# Mutating a minibinder against a Polynucleobacter PIN family toxin

The target is a putative PIN family toxin component of a toxin-antitoxin system from Polynucleobacter.

Target sequence: MTDIKPRLVLDTNVILDLLVFKDPTAEPIRLLLDAKLVDAVRSEASMLELIDVIQRPTFKLNQEEQAMILQAWKSVTRLLENAAMEPAPFTCRDLDDQVFLDMAYSIRPAMLLSKDLLVLELGAIAKTHGVEISNQYDRLQTLLG

Starting binder: DFFRGLTSDEFMELYKFGRRMERALAAAPPGSPAAEEEERRQRRELRELMAELRRRMEERERAAAQ

Predicted starting complex, target first:
Amino acid sequence: MTDIKPRLVLDTNVILDLLVFKDPTAEPIRLLLDAKLVDAVRSEASMLELIDVIQRPTFKLNQEEQAMILQAWKSVTRLLENAAMEPAPFTCRDLDDQVFLDMAYSIRPAMLLSKDLLVLELGAIAKTHGVEISNQYDRLQTLLG
Amino acid sequence: DFFRGLTSDEFMELYKFGRRMERALAAAPPGSPAAEEEERRQRRELRELMAELRRRMEERERAAAQ
Repeated sequence: MTDIKPRLVLDTNVILDLLVFKDPTAEPIRLLLDAKLVDAVRSEASMLELIDVIQRPTFKLNQEEQAMILQAWKSVTRLLENAAMEPAPFTCRDLDDQVFLDMAYSIRPAMLLSKDLLVLELGAIAKTHGVEISNQYDRLQTLLG
Repeated sequence: DFFRGLTSDEFMELYKFGRRMERALAAAPPGSPAAEEEERRQRRELRELMAELRRRMEERERAAAQ
């Protein structure tokens, strides 16, 4: 077995599919995280967004449920310290998503999973900088296969 | 309930609209005609987004019934 784990960033939408909606299409991601076969990261800014999202009344999650979701995410990721963050040399038109591009760039070579079309449109330039952007939740599982 | 029928994509679309709305309203001087016009624009756009999300939800329900 190689000692090299693929590096992974999930945008908030993908995290919601995994931990809140529990979408069956996210099962490949869950299996890799639980088996510790990927090096998935979180950052302070991405955690603040996740916190802001899940506290919105639309999810009807009480405080304990919100804490469980945050703890589950922390348990399968490592913190990318702000001091280790580098701005990516490519910019998303939706500035709220730039943090995920910067995270993936900082830990390159890495994969960023996102369903956001404005993030996905950066795929070609991101690839020249060591970042693969994909909306295929089984992409890493297939590559590790 | 309307929100229970949203996909994660649709929820994030609505959430991001709210964030953009908050920023746009904060940029306008409080109580000015520009702030009032911006507030009206944001309410209209929100109604349009909600109507579109409802149409998508109804379409999914029809497809699932077939």

Every verdict on binding comes from a prediction of the interface, so structures and outcomes alike are computed rather than measured.

## S8N and R23H

In the binder's first helix, S8 hydrogen-bonds to target N13, D17 and K115 and rests against F21, while R23 forms a salt bridge with target D96. Together, S8N and R23H appear to impair predicted binding severely. No reliable pose emerges. Asparagine may crowd the serine's site, and mostly neutral histidine is a poor substitute for arginine, but the effects cannot be separated.

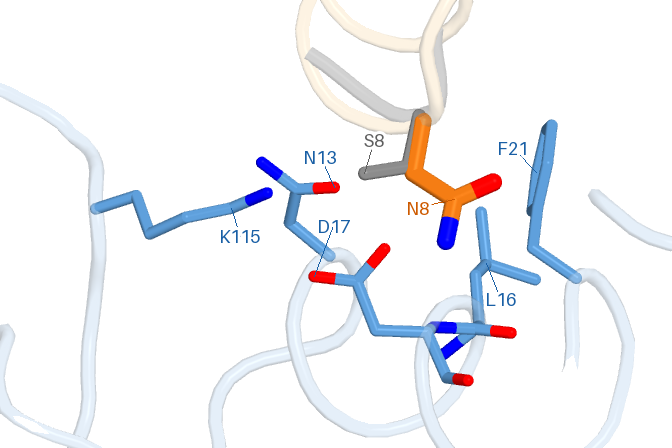
S8N overlaid on the earlier pose near target N13, D17 and K115, with the old side chain gray, the new one orange and target residues blue. Here and below, any dashes link polar atoms that lie close in one sampled model; a bond that most other predictions lack is treated as absent in the text.

## F11H

Binder F11, on the same helix, packs against target L16, V53, T58 and F59. In the F11H variant, the predicted interaction is strengthened, and this becomes the working design. Histidine keeps T58 and F59, trading L16 and V53 for F21. The smaller ring may sit more comfortably between the target's phenylalanines.

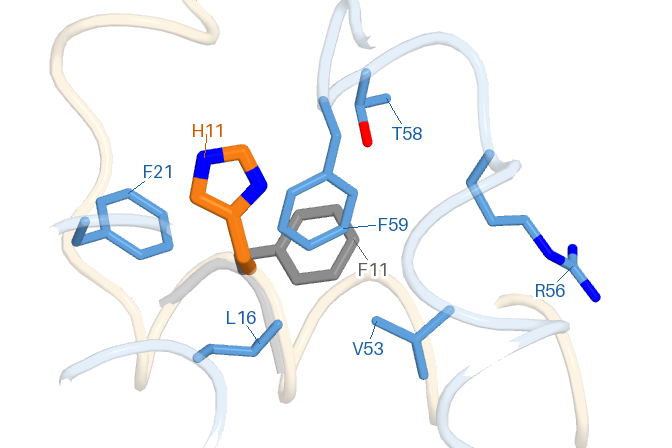
F11H among target F21, V53, T58 and F59.

## D1F and S8D

D1, in the binder's opening loop, pairs with target K60, and S8 makes its three hydrogen bonds. With D1F and S8D, predicted binding suffers greatly, and no dependable pose remains. Phenylalanine cannot form the salt bridge, and aspartate may be repelled by target D17. Either could be responsible.

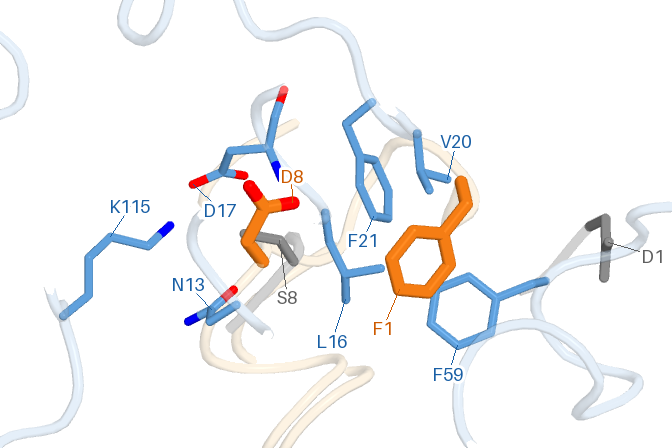
S8D and D1F overlaid on the earlier pose, with target N13, D17, F21 and K115.

## L6A

Binder L6, also in that loop, only grazes target F21. The L6A variant is predicted to bind less tightly than the working design. Alanine grazes F21 too, so the contacts do not explain the loss.

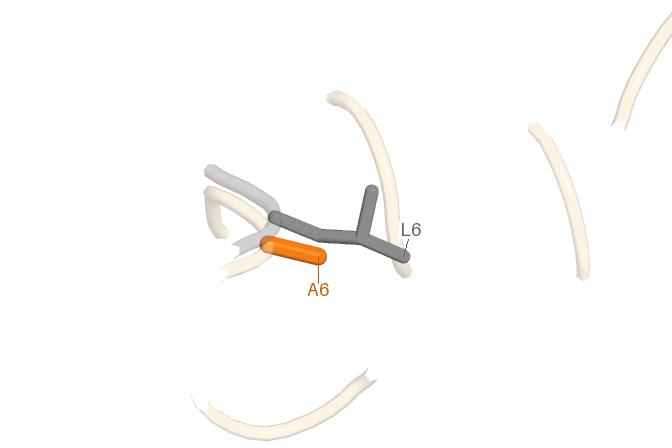
L6A, with no target residue close enough to draw.

## R19F

R19, on the binder's first helix, lies near the like charge of target R56. R19F appears to impair predicted binding badly, leaving no convincing pose. Removing a repulsion might seem helpful, but the target's acidic D52 and D96 are also nearby and may favor a positive side chain over a hydrophobic ring.

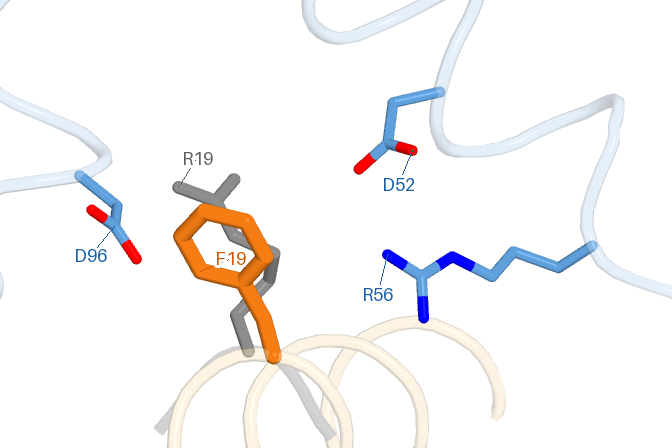
R19F overlaid on the earlier pose near target D52, R56 and D96.

## D1N

Binder D1 forms a salt bridge with target K60. In the D1N variant, the predicted interaction is greatly weakened, and the binder has no trustworthy placement. Asparagine keeps the size but drops the charge, suggesting that the charge matters. Losing it could also account for the D1F and S8D result.

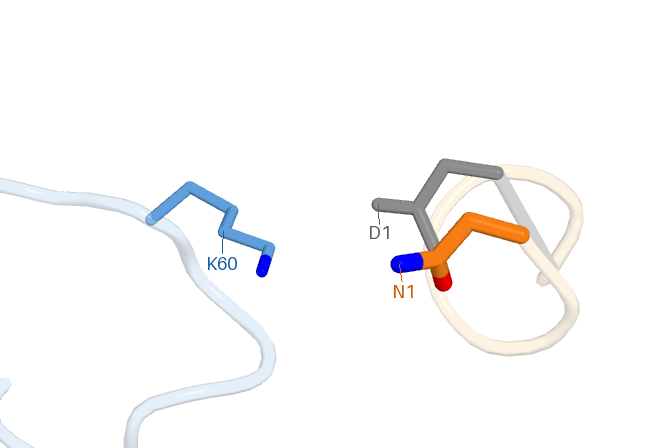
D1N beside target K60.

## F3T and K16A

The binder's loop residue F3 leans on target T58, while its helical K16 forms salt bridges with target D94, D97 and D116. With F3T and K16A, predicted binding falls sharply and no reliable pose is found. Removing lysine from that acidic cluster is a plausible cause, though it is not tested alone.

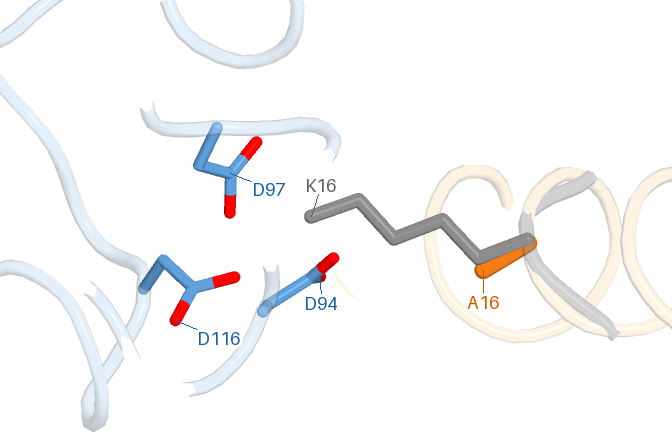
K16A overlaid on the earlier pose near target D94, D97 and D116.

## D9S and G18Q

On the binder's first helix, D9 hydrogen-bonds to target N13 and pairs with K115, while G18 makes no consistent contact. The variant with D9S and G18Q is predicted to bind more tightly and becomes the working design.

Serine keeps the N13 bond without the salt bridge, glutamine brushes target R56, and binder H11 leaves target T58. Replacing glycine may steady the helix, but neither mutation can claim the gain alone.

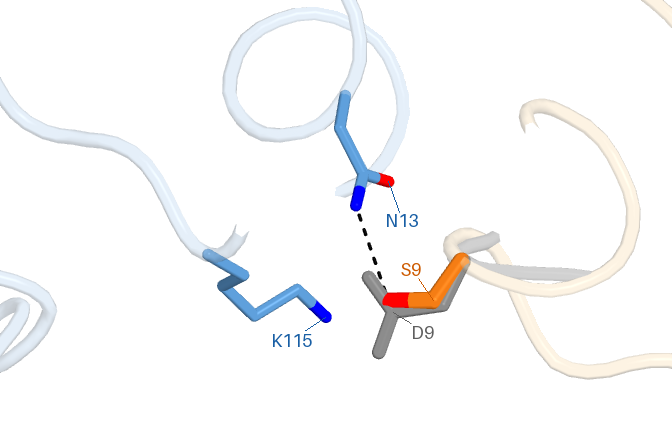
D9S near target N13 and K115.

## F2P and L46E

Neither F2, in the binder's opening loop, nor L46, in its second helix, touches the target consistently. F2P and L46E appear to have little effect on predicted binding, and the working design stays.

Neither new residue engages the target. Binder S9 gains a backbone hydrogen bond to target N13 and binder H11 returns to target T58, while D1 loses its bridge to target K60. That bridge alone may therefore not explain the D1N result.

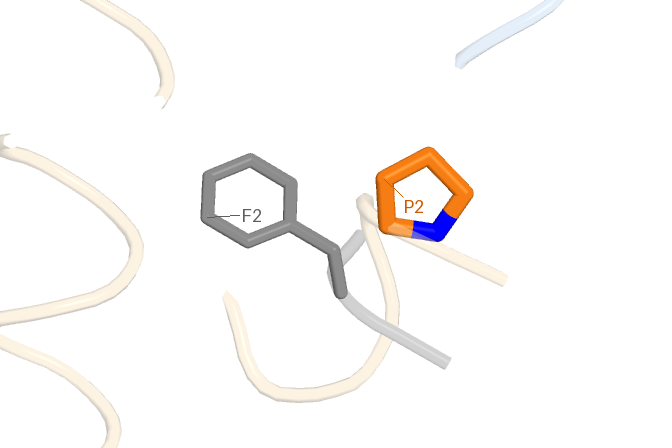
F2P, with no target residue near enough to show.

## M12E and Q18Y

Binder M12, in the first helix, nestles against target T12, N13, L16 and V53, while Q18 skims target R56. With M12E and Q18Y, the predicted interaction is much weaker.

The binder adopts a different pose, with E12 making no lasting contact and Y18 lying against target M68, Q71 and A72. A charge probably suits methionine's partly hydrophobic site poorly, though tyrosine may also contribute.

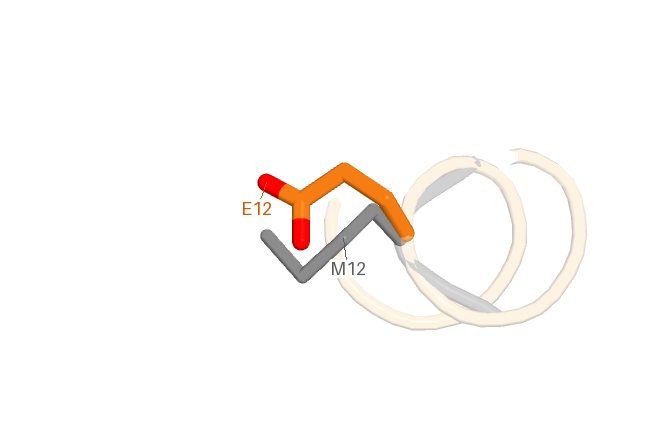
M12E with the old binder overlaid on the new pose and no target residue within drawing range.

## K16E and E22R

Binder K16 pairs with target D94, D97 and D116, and E22, farther along the helix, with target R56. Under K16E and E22R, predicted binding suffers heavily, with no credible pose. Each reversal would turn attraction into repulsion, so both are suspects.

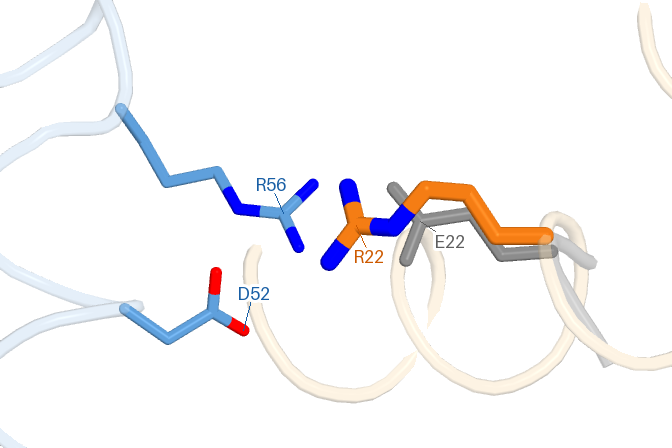
E22R overlaid on the earlier pose near target D52 and R56.

## M12H and R23N

Binder M12 contacts target T12, N13, L16 and V53, and R23 bridges to target D96. The variant with M12H and R23N is expected to bind far less tightly.

Histidine keeps T12 and N13 and hydrogen-bonds to target N13 and E49, but loses L16 and V53. Asparagine makes no regular contact, and the bonds from binder S8 and S9 to target N13 shift or disappear. The new polar contacts seemingly cannot repay the lost packing and salt bridge.

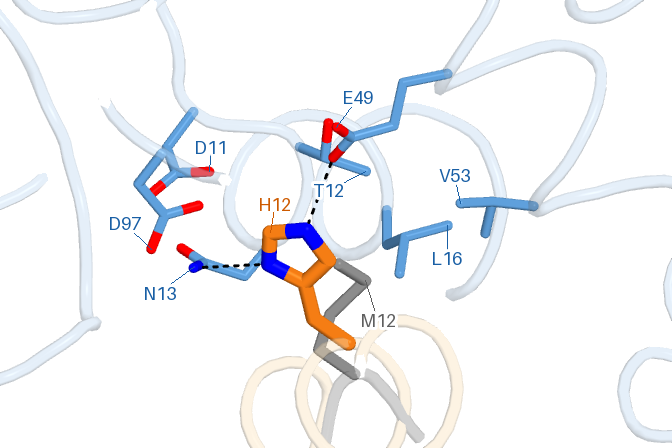
M12H among target T12, N13, L16, E49 and V53.

## E22D and R23Y

Binder E22 and R23 form salt bridges with target R56 and D96, respectively. E22D with R23Y appears to impair predicted binding greatly. Aspartate still reaches R56, whereas tyrosine finds no stable partner. This points toward the lost D96 bridge, although the shorter acid may share the blame.

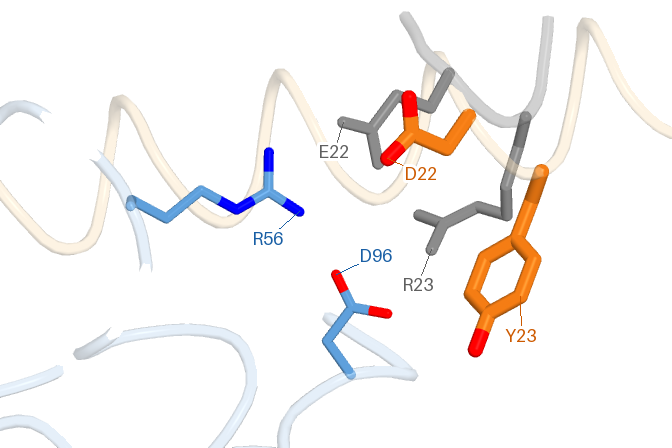
E22D and R23Y near target R56 and D96.

## M12L and R19Y

Binder M12 sits against target T12, N13, L16 and V53, and R19 now forms a salt bridge with target D52 while remaining near R56. With M12L and R19Y, the predicted interaction is drastically weakened and no reliable pose survives. Tyrosine removes the charge, as R19F did, so this does not show whether leucine alone is tolerated.

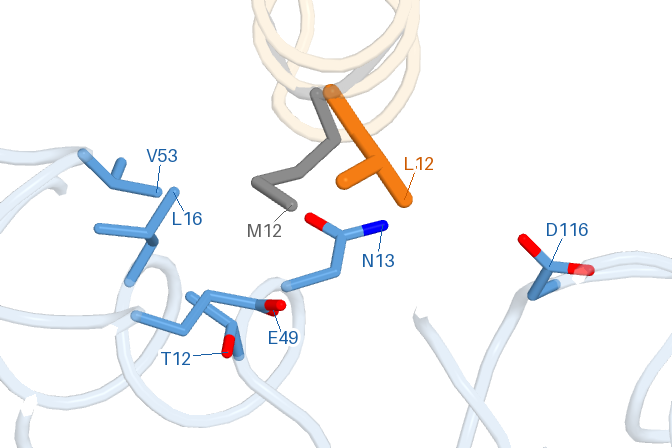
M12L overlaid on the earlier pose near target T12, N13, L16 and V53.

## L14F and A28L

Binder L14, in the first helix, makes glancing contact with target T58, while A28, in a loop, has no regular partner. With L14F and A28L, predicted binding improves, giving a new working design. Phenylalanine packs against T58 and L28 stays off the interface. The larger ring is the likelier contributor, though it is not tested separately.

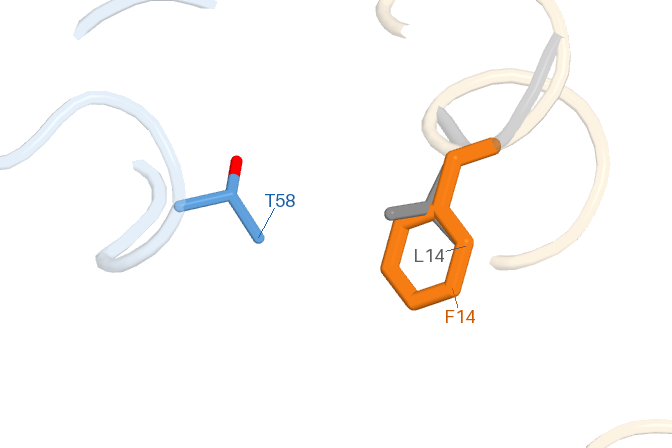
L14F beside target T58.

## Y15N

Binder Y15, midway along the first helix, hydrogen-bonds to target D52 and packs against D52, V53 and R56. Taken alone, Y15N is predicted to bind much less tightly. Asparagine scarcely reaches those residues, and a new salt bridge from binder R19 to target E49 does not compensate. Tyrosine's reach and broad ring probably both matter.

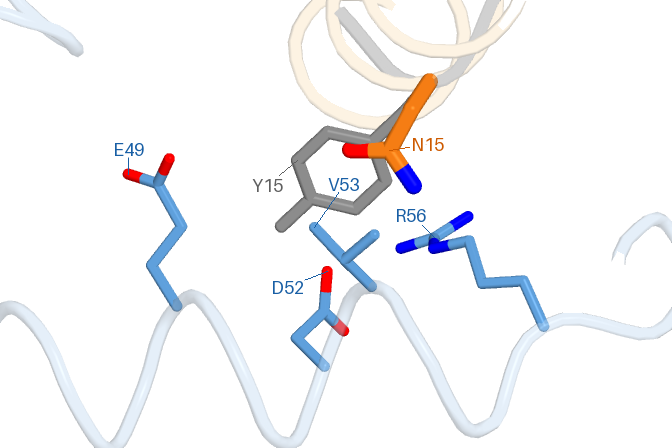
Y15N near target E49, D52, V53 and R56.

## F3A

Binder F3 rests on target T58 from the opening loop. F3A appears to leave predicted binding about the same, and it is not carried forward. Alanine still contacts T58, and binder H11 regains it. The ring seems dispensable here, which casts more suspicion on K16A in the earlier pairing with F3T.

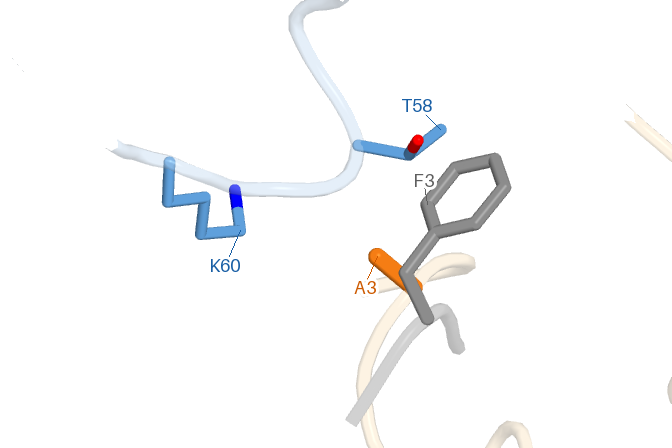
F3A near target T58 and K60.

## The resulting design

The best design overall carries D9S, F11H, L14F, G18Q and A28L. Its modelled interface is confident, and its predicted binding is far better than that of the starting binder.

Final binder: DFFRGLTSSEHMEFYKFQRRMERALAALPPGSPAAEEEERRQRRELRELMAELRRRMEERERAAAQ

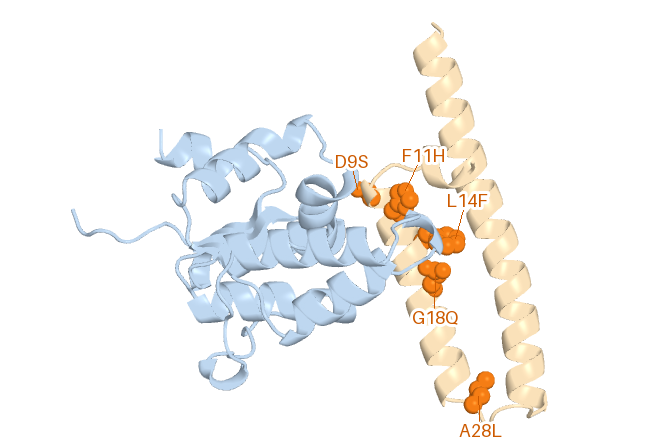
The final complex, with the target pale blue, the binder pale orange and the mutated side chains as orange spheres.

## What this target wants from a binder

The predictions favor one helix carrying most of the interface. Single mutations support histidine over phenylalanine at binder position 11, against target F21 and F59, and tyrosine at 15, against target D52, V53 and R56. They also support keeping arginine at 19, near target D52, and the loop's D1 and L6.

Evidence from paired mutations is less certain. It favors small polar serines at 8 and 9 by target N13, methionine at 12 against target L16 and V53, and phenylalanine at 14 on target T58. It also favors complementary charges: binder K16 at the target's D94, D97 and D116 cluster, E22 opposite target R56, and R23 opposite target D96.

The predictions argue against neutralizing or reversing those charges, enlarging S8, making position 12 polar, or shrinking Y15 or L6. Binder positions 2, 3 and 46 look more forgiving.